# Nanobody mutations against a Stappia response regulator

The target is a response regulator from Stappia, possibly a single domain of it: MTARVLIVDDAITLTGFLKDLIEQDGYLVDTADTAGTARAALSAHPPDIVLLDAELPDGTGYALCQSMRGDPLSREIPVVMMSACSRAVDIEKGQALGADAHLAKPFTASELMSVVARLLTETPGLAGRANA

The starting nanobody is: QVQLQESGGGLVQPGGSLRLSCSASGSDISDYLMGWYRQALGKQRELVANISDDGVEIYIDSVKGRFTISRDNAKNMVYLQMNSLKPEDTAVYFCNAALYGSDSGTPKDNYWGQGTQVTVSS

Co-folded model of the target and the binder:
């Protein structure tokens, strides 16, 4: 059963590279370049995990994460926040808004793939989200 | 058409530093994912670092904290500052420019330089 990753980031070069990288590891990858297109993707092709940039053209990734936690369709989907802010207070802010992990920019390819694999294998109840 | 020319390679002792430069011509690189890759003798070319059009940097584990990628779009330049060099960093270093379309993991354009040799030996 193939896990689905949604990348939400408006930087096309970054999402193109990340899509290639993640697909090489055997995942299905969708991308969204705004919070609005991310919400559409969450409904159309429910992901098993979301990689979410903190800065989006139509709002913040934190606001999208918070709205996901209020929606029965998405409230259990693991969210990794991607941001330049790596202070403990910034990480705690993401956790308070419902994020499951924080990926500080700059990051390594290995750090990205490790957090994806960890959340997909270790999050209780995640097995039911992979197209069931 | 983007043409890439690397410079700044050379011989250096372990613990030393080098700064690689990549000069782009033919087109503006502002919309490109710019990167440095390296190929050691007998090995496949591997990613070292990428920098997105909006400045997000991605590294491999072995260089993070030692190498810094940067770009100057006004000068059509990309740089790799390499500090604390180790013998395992010895390779030919290639500059890369990749242009992606929406929702695509395959670049529409993908250009490579000719490479510059970096040798780290005691």

The site spans a target helix carrying T13, L14 and F17, and the loop from K105 to T108 with the helical turn after it. Both chains are numbered sequentially, without antibody numbering. All structures and effects come from computational prediction, not measurement. Each mutant is compared with the parent sequence, the best design so far.

## CDR loops along the target helix

The first mutant pairs D31W in CDR1 with S104K in CDR3. D31 only grazes target T13, and S104 grazes G16 and K19. Predicted affinity decreases sharply. W31 adds little contact, while K104 lies against target K19, where like charges may repel.

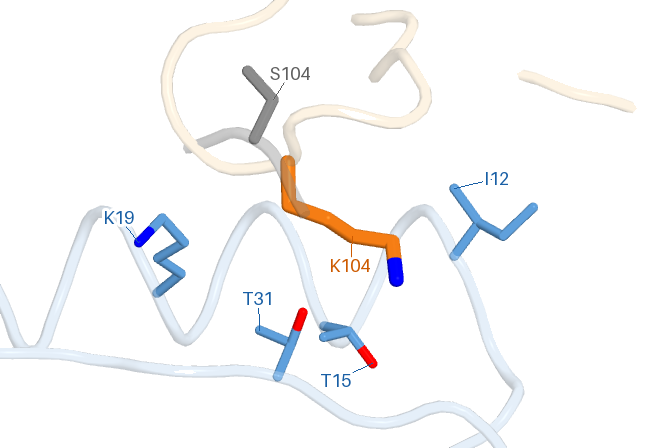
S104K near target T15 and K19, with the old side chain gray, the new one orange and target residues blue. These views use one predicted model apiece and draw its polar contacts as dashes; the description keeps to bonds found in a majority of the models.

V56L and D103S replace a CDR2 valine resting on target L14 and K105, and a CDR3 aspartate hydrogen-bonded to target T31. The result is a large predicted loss. L56 also reaches target F107, but S103 loses the T31 bond, and binder D53 loses its hydrogen bonds to target T13. These lost bonds plausibly outweigh the added packing.

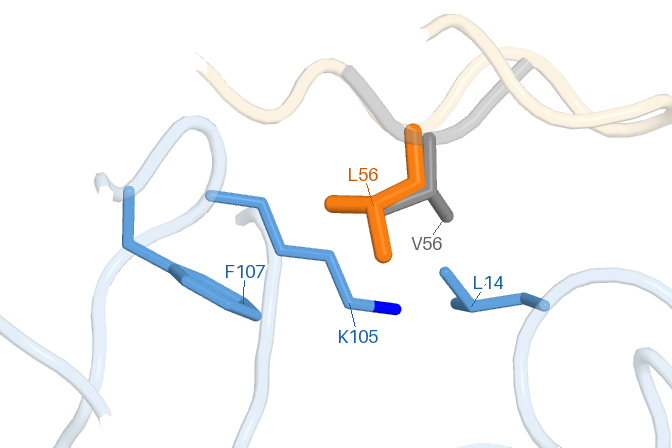
V56L with target L14, K105 and F107.

V56L returns with E57W and S102W, at positions that lightly brush target P106 and F107, and I12, respectively. The combination is computed to be unfavorable. W57 meets target P106, and W102 spreads over I12 and T31 to D33. Binder D53 comes away from target T13, however, so the bulk may displace a more useful contact.

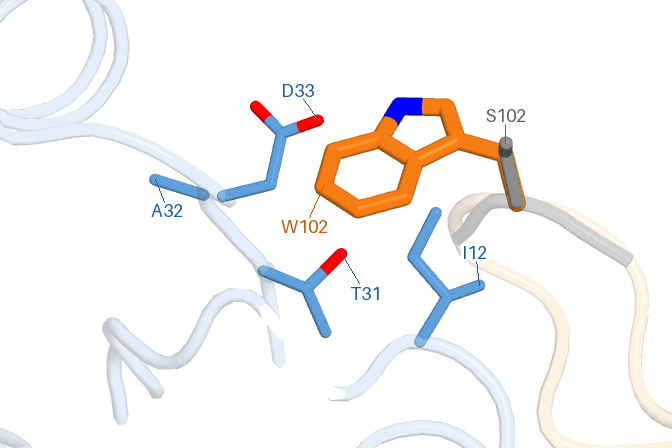
S102W with target I12, T31, A32 and D33.

D31V and D54E alter the residue grazing target T13 and a CDR2 aspartate near the like-charged target D9 and D10. They are expected to reduce affinity. E54 touches target A11 but remains near D10, and binder D53 again loses its T13 bonds, a possible cause.

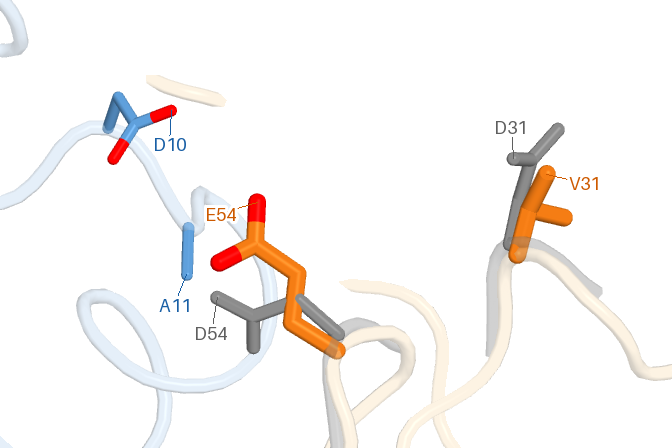
D54E and D31V, with target D10 and A11.

Next, D31E lengthens the acid beside target T13, and Y100N removes a CDR3 ring lying on target G16 and F17. Predicted affinity falls steeply, and no reliable binding mode emerges. Asparagine probably cannot cover the helix as tyrosine does, though D31E may contribute.

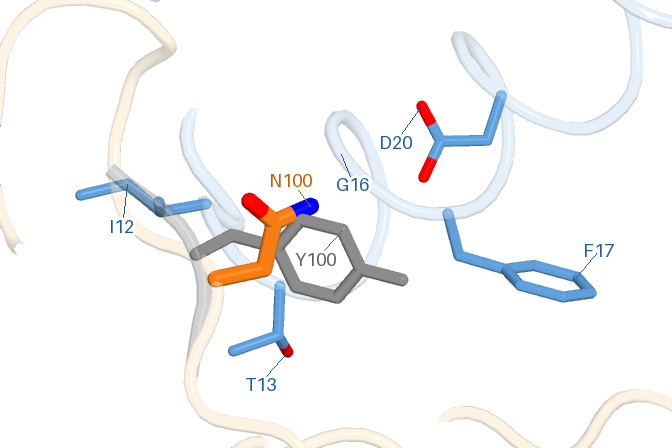
Y100N with target T13, G16, F17 and D20.

S52A removes the hydroxyl from a CDR2 residue against target L14. G105Y adds a ring in CDR3, where glycine skims target G16, K19 and D20. The pair is computed to be strongly unfavorable. The complex is too uncertain for contacts to explain why.

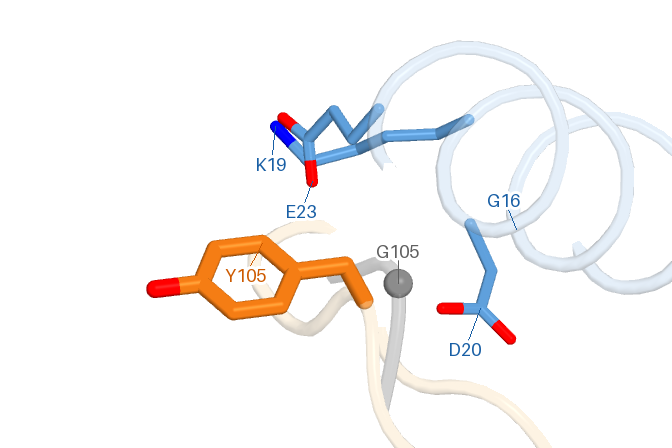
G105Y with target G16, K19, D20 and E23.

Another mutant combines G105Y with L33D and D103R. L33, in CDR1, covers target T13 and F17, and D103 bonds to target T31. A large predicted loss follows, with no dependable placement. A charge beside the nonpolar F17 could be costly, but it is not tested alone.

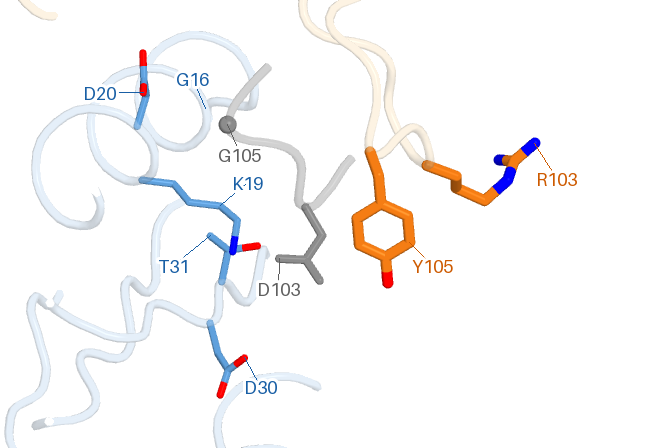
G105Y and D103R overlaid on the parent's pose, with target G16, K19, D20, D30 and T31.

## CDR2 and the surface around target L14 and F17

V56E puts an acid where valine meets target L14 and K105, while G101Y enlarges a CDR3 residue just touching target I12. Predicted affinity decreases. E56 forms a salt bridge with target K105 but also approaches the target's D9 and D53, whose repulsion may cancel the benefit. Y101 gains little contact.

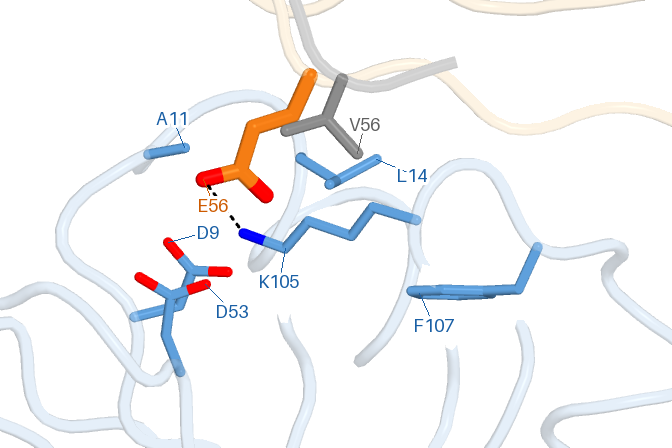
V56E with target D9, L14, D53 and K105.

L33N and V56T introduce neutral polar groups at the residues on target T13 and F17, and on L14 and K105. This pair is expected to enhance affinity and becomes the parent sequence. N33 keeps T13 but leaves F17, which binder L47 and N50 now contact, and binder S52 reaches T13. T56 retains valine's size and contacts, perhaps suiting charged surroundings without adding charge. The two contributions cannot be separated.

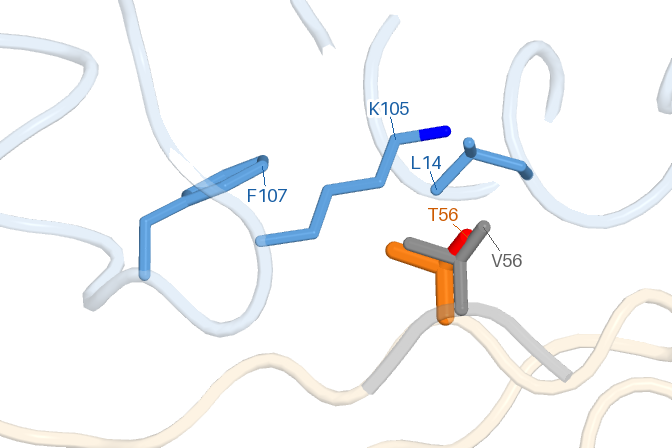
V56T with target L14, K105 and F107.

On this parent, D53K replaces the aspartate hydrogen-bonded to target T13, and G105Y again fills the position near G16, K19 and D20. The pair is expected to reduce affinity greatly, and the nanobody has no trustworthy placement. Lysine cannot accept hydrogen bonds through its side chain, which may matter at T13.

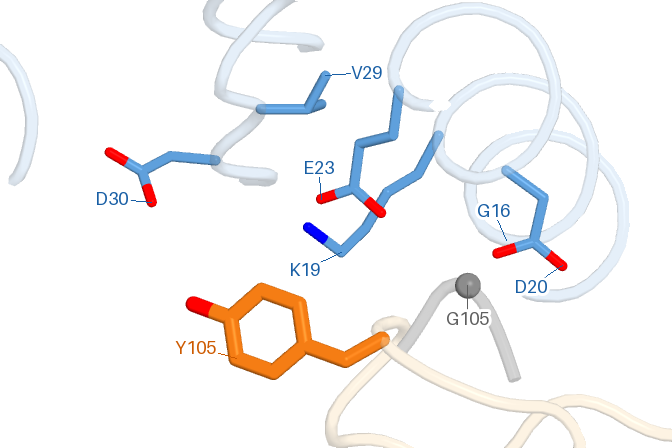
G105Y with target G16, K19, D20 and V29.

S52Q, Y100H and G105E change residues that touch target T13 and L14, cover T13, G16 and F17, and skim G16, K19 and D20, respectively. Predicted affinity drops sharply, leaving the binding mode unresolved. Crowding at position 52, a smaller ring at 100 or an acid near target D20 could each contribute.

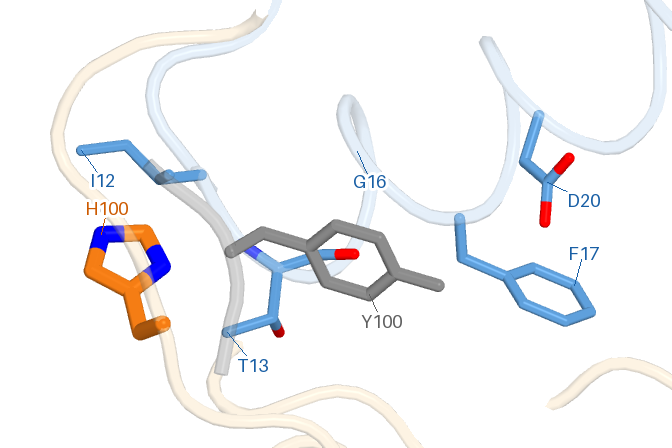
Y100H overlaid on the parent's pose, with target T13, G16, F17 and D20.

N33Y and D54W place rings at the residues on target T13 and A11. I58D adds charge to a CDR2 residue against target F17, L18 and F107. The set is computed to be highly unfavorable, with no convincing complex. Burying aspartate in that hydrophobic patch is a likely penalty, and the rings may not fit.

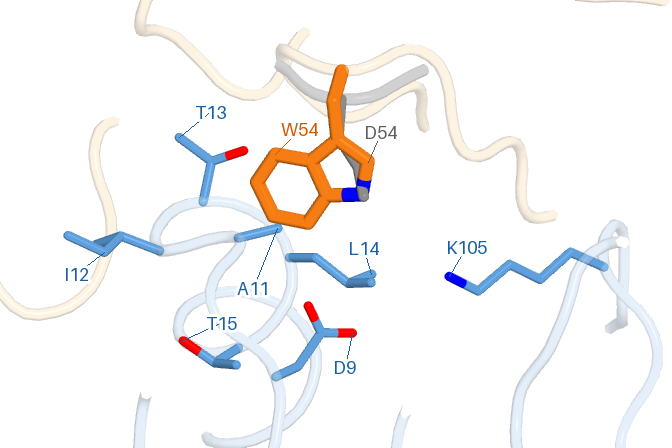
D54W overlaid on the parent's pose, with target D9, A11, T13 and L14.

I58V shortens the same hydrophobic residue. It comes with S104T, near target G16 and K19, and N110T, a CDR3 position without lasting target contact. Predicted affinity increases, and this mutant is the new parent sequence. V58 keeps target F17 and F107 and trades L18 for T108, against which binder D61 now also rests. The threonines add no contacts, so closer seating on the target loop is a plausible but unisolated cause.

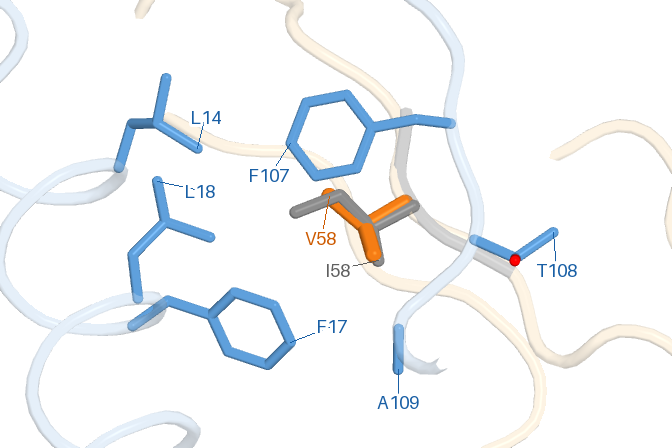
I58V with target F17, L18, F107 and T108.

## CDR2 and CDR3 at the edges of the site

D54T removes the acid on target A11 and near D9, alongside G105Y at the glycine skimming the helix. This brings a large predicted loss. The nanobody shifts, and binder S52 leaves target T13. T54 still meets A11, but Y105 finds no stable partner. Any relief of repulsion apparently fails to compensate.

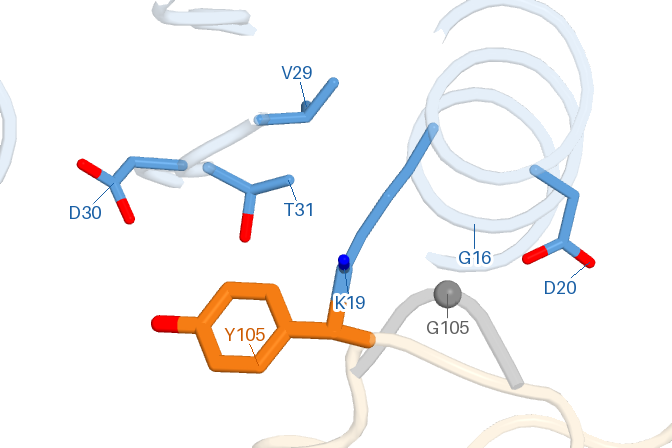
G105Y with target G16, K19, D20 and T31.

The same two mutations are then joined by D109E, at a CDR3 position with no persistent target contact. This too is computed to be unfavorable against the parent sequence, though less so. Neither Y105 nor E109 holds onto the target, but binder K108 gains a salt bridge to target D20. D109E may soften the loss indirectly through that bridge.

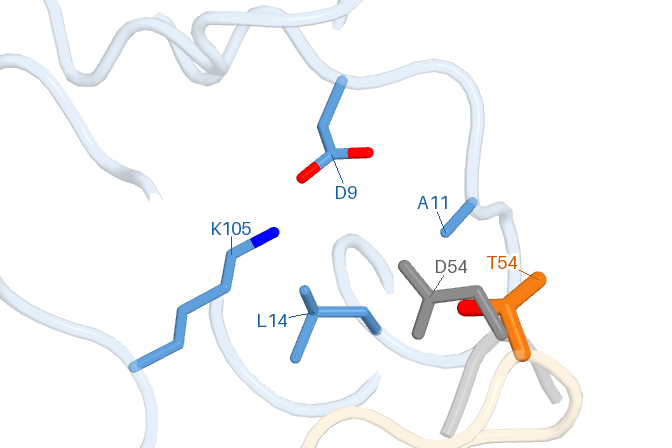
D54T with target D9, A11, L14 and K105.

N33Y, D54S and T104A alter the residues on target T13, on A11, and lightly beside G16 and K19. Predicted affinity decreases greatly, and no credible pose is found. Both mutants with Y33 behave this way, suggesting limited room there, although both also replace D54.

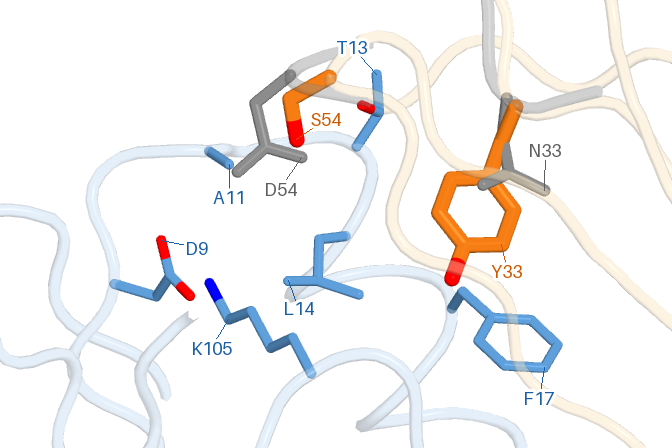
N33Y and D54S with target D9, A11, T13 and F17.

D31N neutralizes the residue grazing target T13, and G105Y again replaces the glycine by G16, K19 and D20. Predicted affinity is essentially unchanged, so the parent sequence stays. Y105 now lies on target I12, T15, G16 and T31, and binder S102 reaches I12. Tyrosine can therefore be accommodated here, but the extra contact brings no evident net benefit.

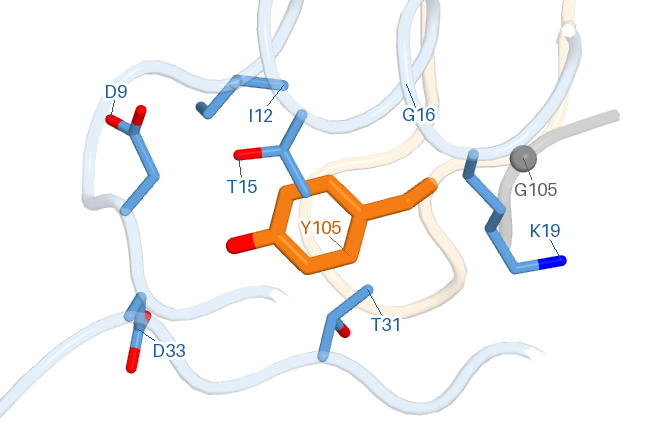
G105Y with target I12, T15, G16 and T31.

## The whole interface

The best design carries L33N, V56T, I58V, S104T and N110T, with a confidently modelled interface and a large predicted gain over the start.

Its sequence is: QVQLQESGGGLVQPGGSLRLSCSASGSDISDYNMGWYRQALGKQRELVANISDDGTEVYIDSVKGRFTISRDNAKNMVYLQMNSLKPEDTAVYFCNAALYGSDTGTPKDTYWGQGTQVTVSS

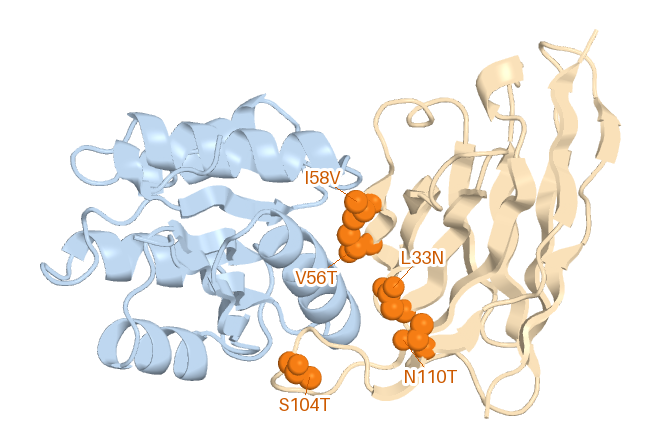
The final complex, with the target pale blue, the binder pale orange and side chains that differ from the start as orange spheres.

On the target helix, the predictions favor compact polar residues around T13: binder N33, S52 and the hydrogen-bonding D53. Binder Y100 supplies a ring over target G16 and F17 and a hydrogen bond to D20, while binder L47 and N50 also contact F17.

Toward the target loop, they favor a small neutral residue at binder position 56, against L14 and K105, and a modest hydrophobic one at 58, between F17 and F107. Binder Y59 makes backbone hydrogen bonds with target F107 and A109, D61 bonds to T108 and S110, and K64 forms a salt bridge with E111. These three binder residues are never mutated, so their importance is inferred from contacts.

The predictions argue against disturbing the bonds to target T13, putting acids at binder 33, 56 or 58, shrinking Y100, or adding large rings merely for contact. Every mutant replacing binder D54 also shows a predicted loss, despite the nearby target D9. Because mutations come in combinations, these preferences are firmer as a pattern than at any single position.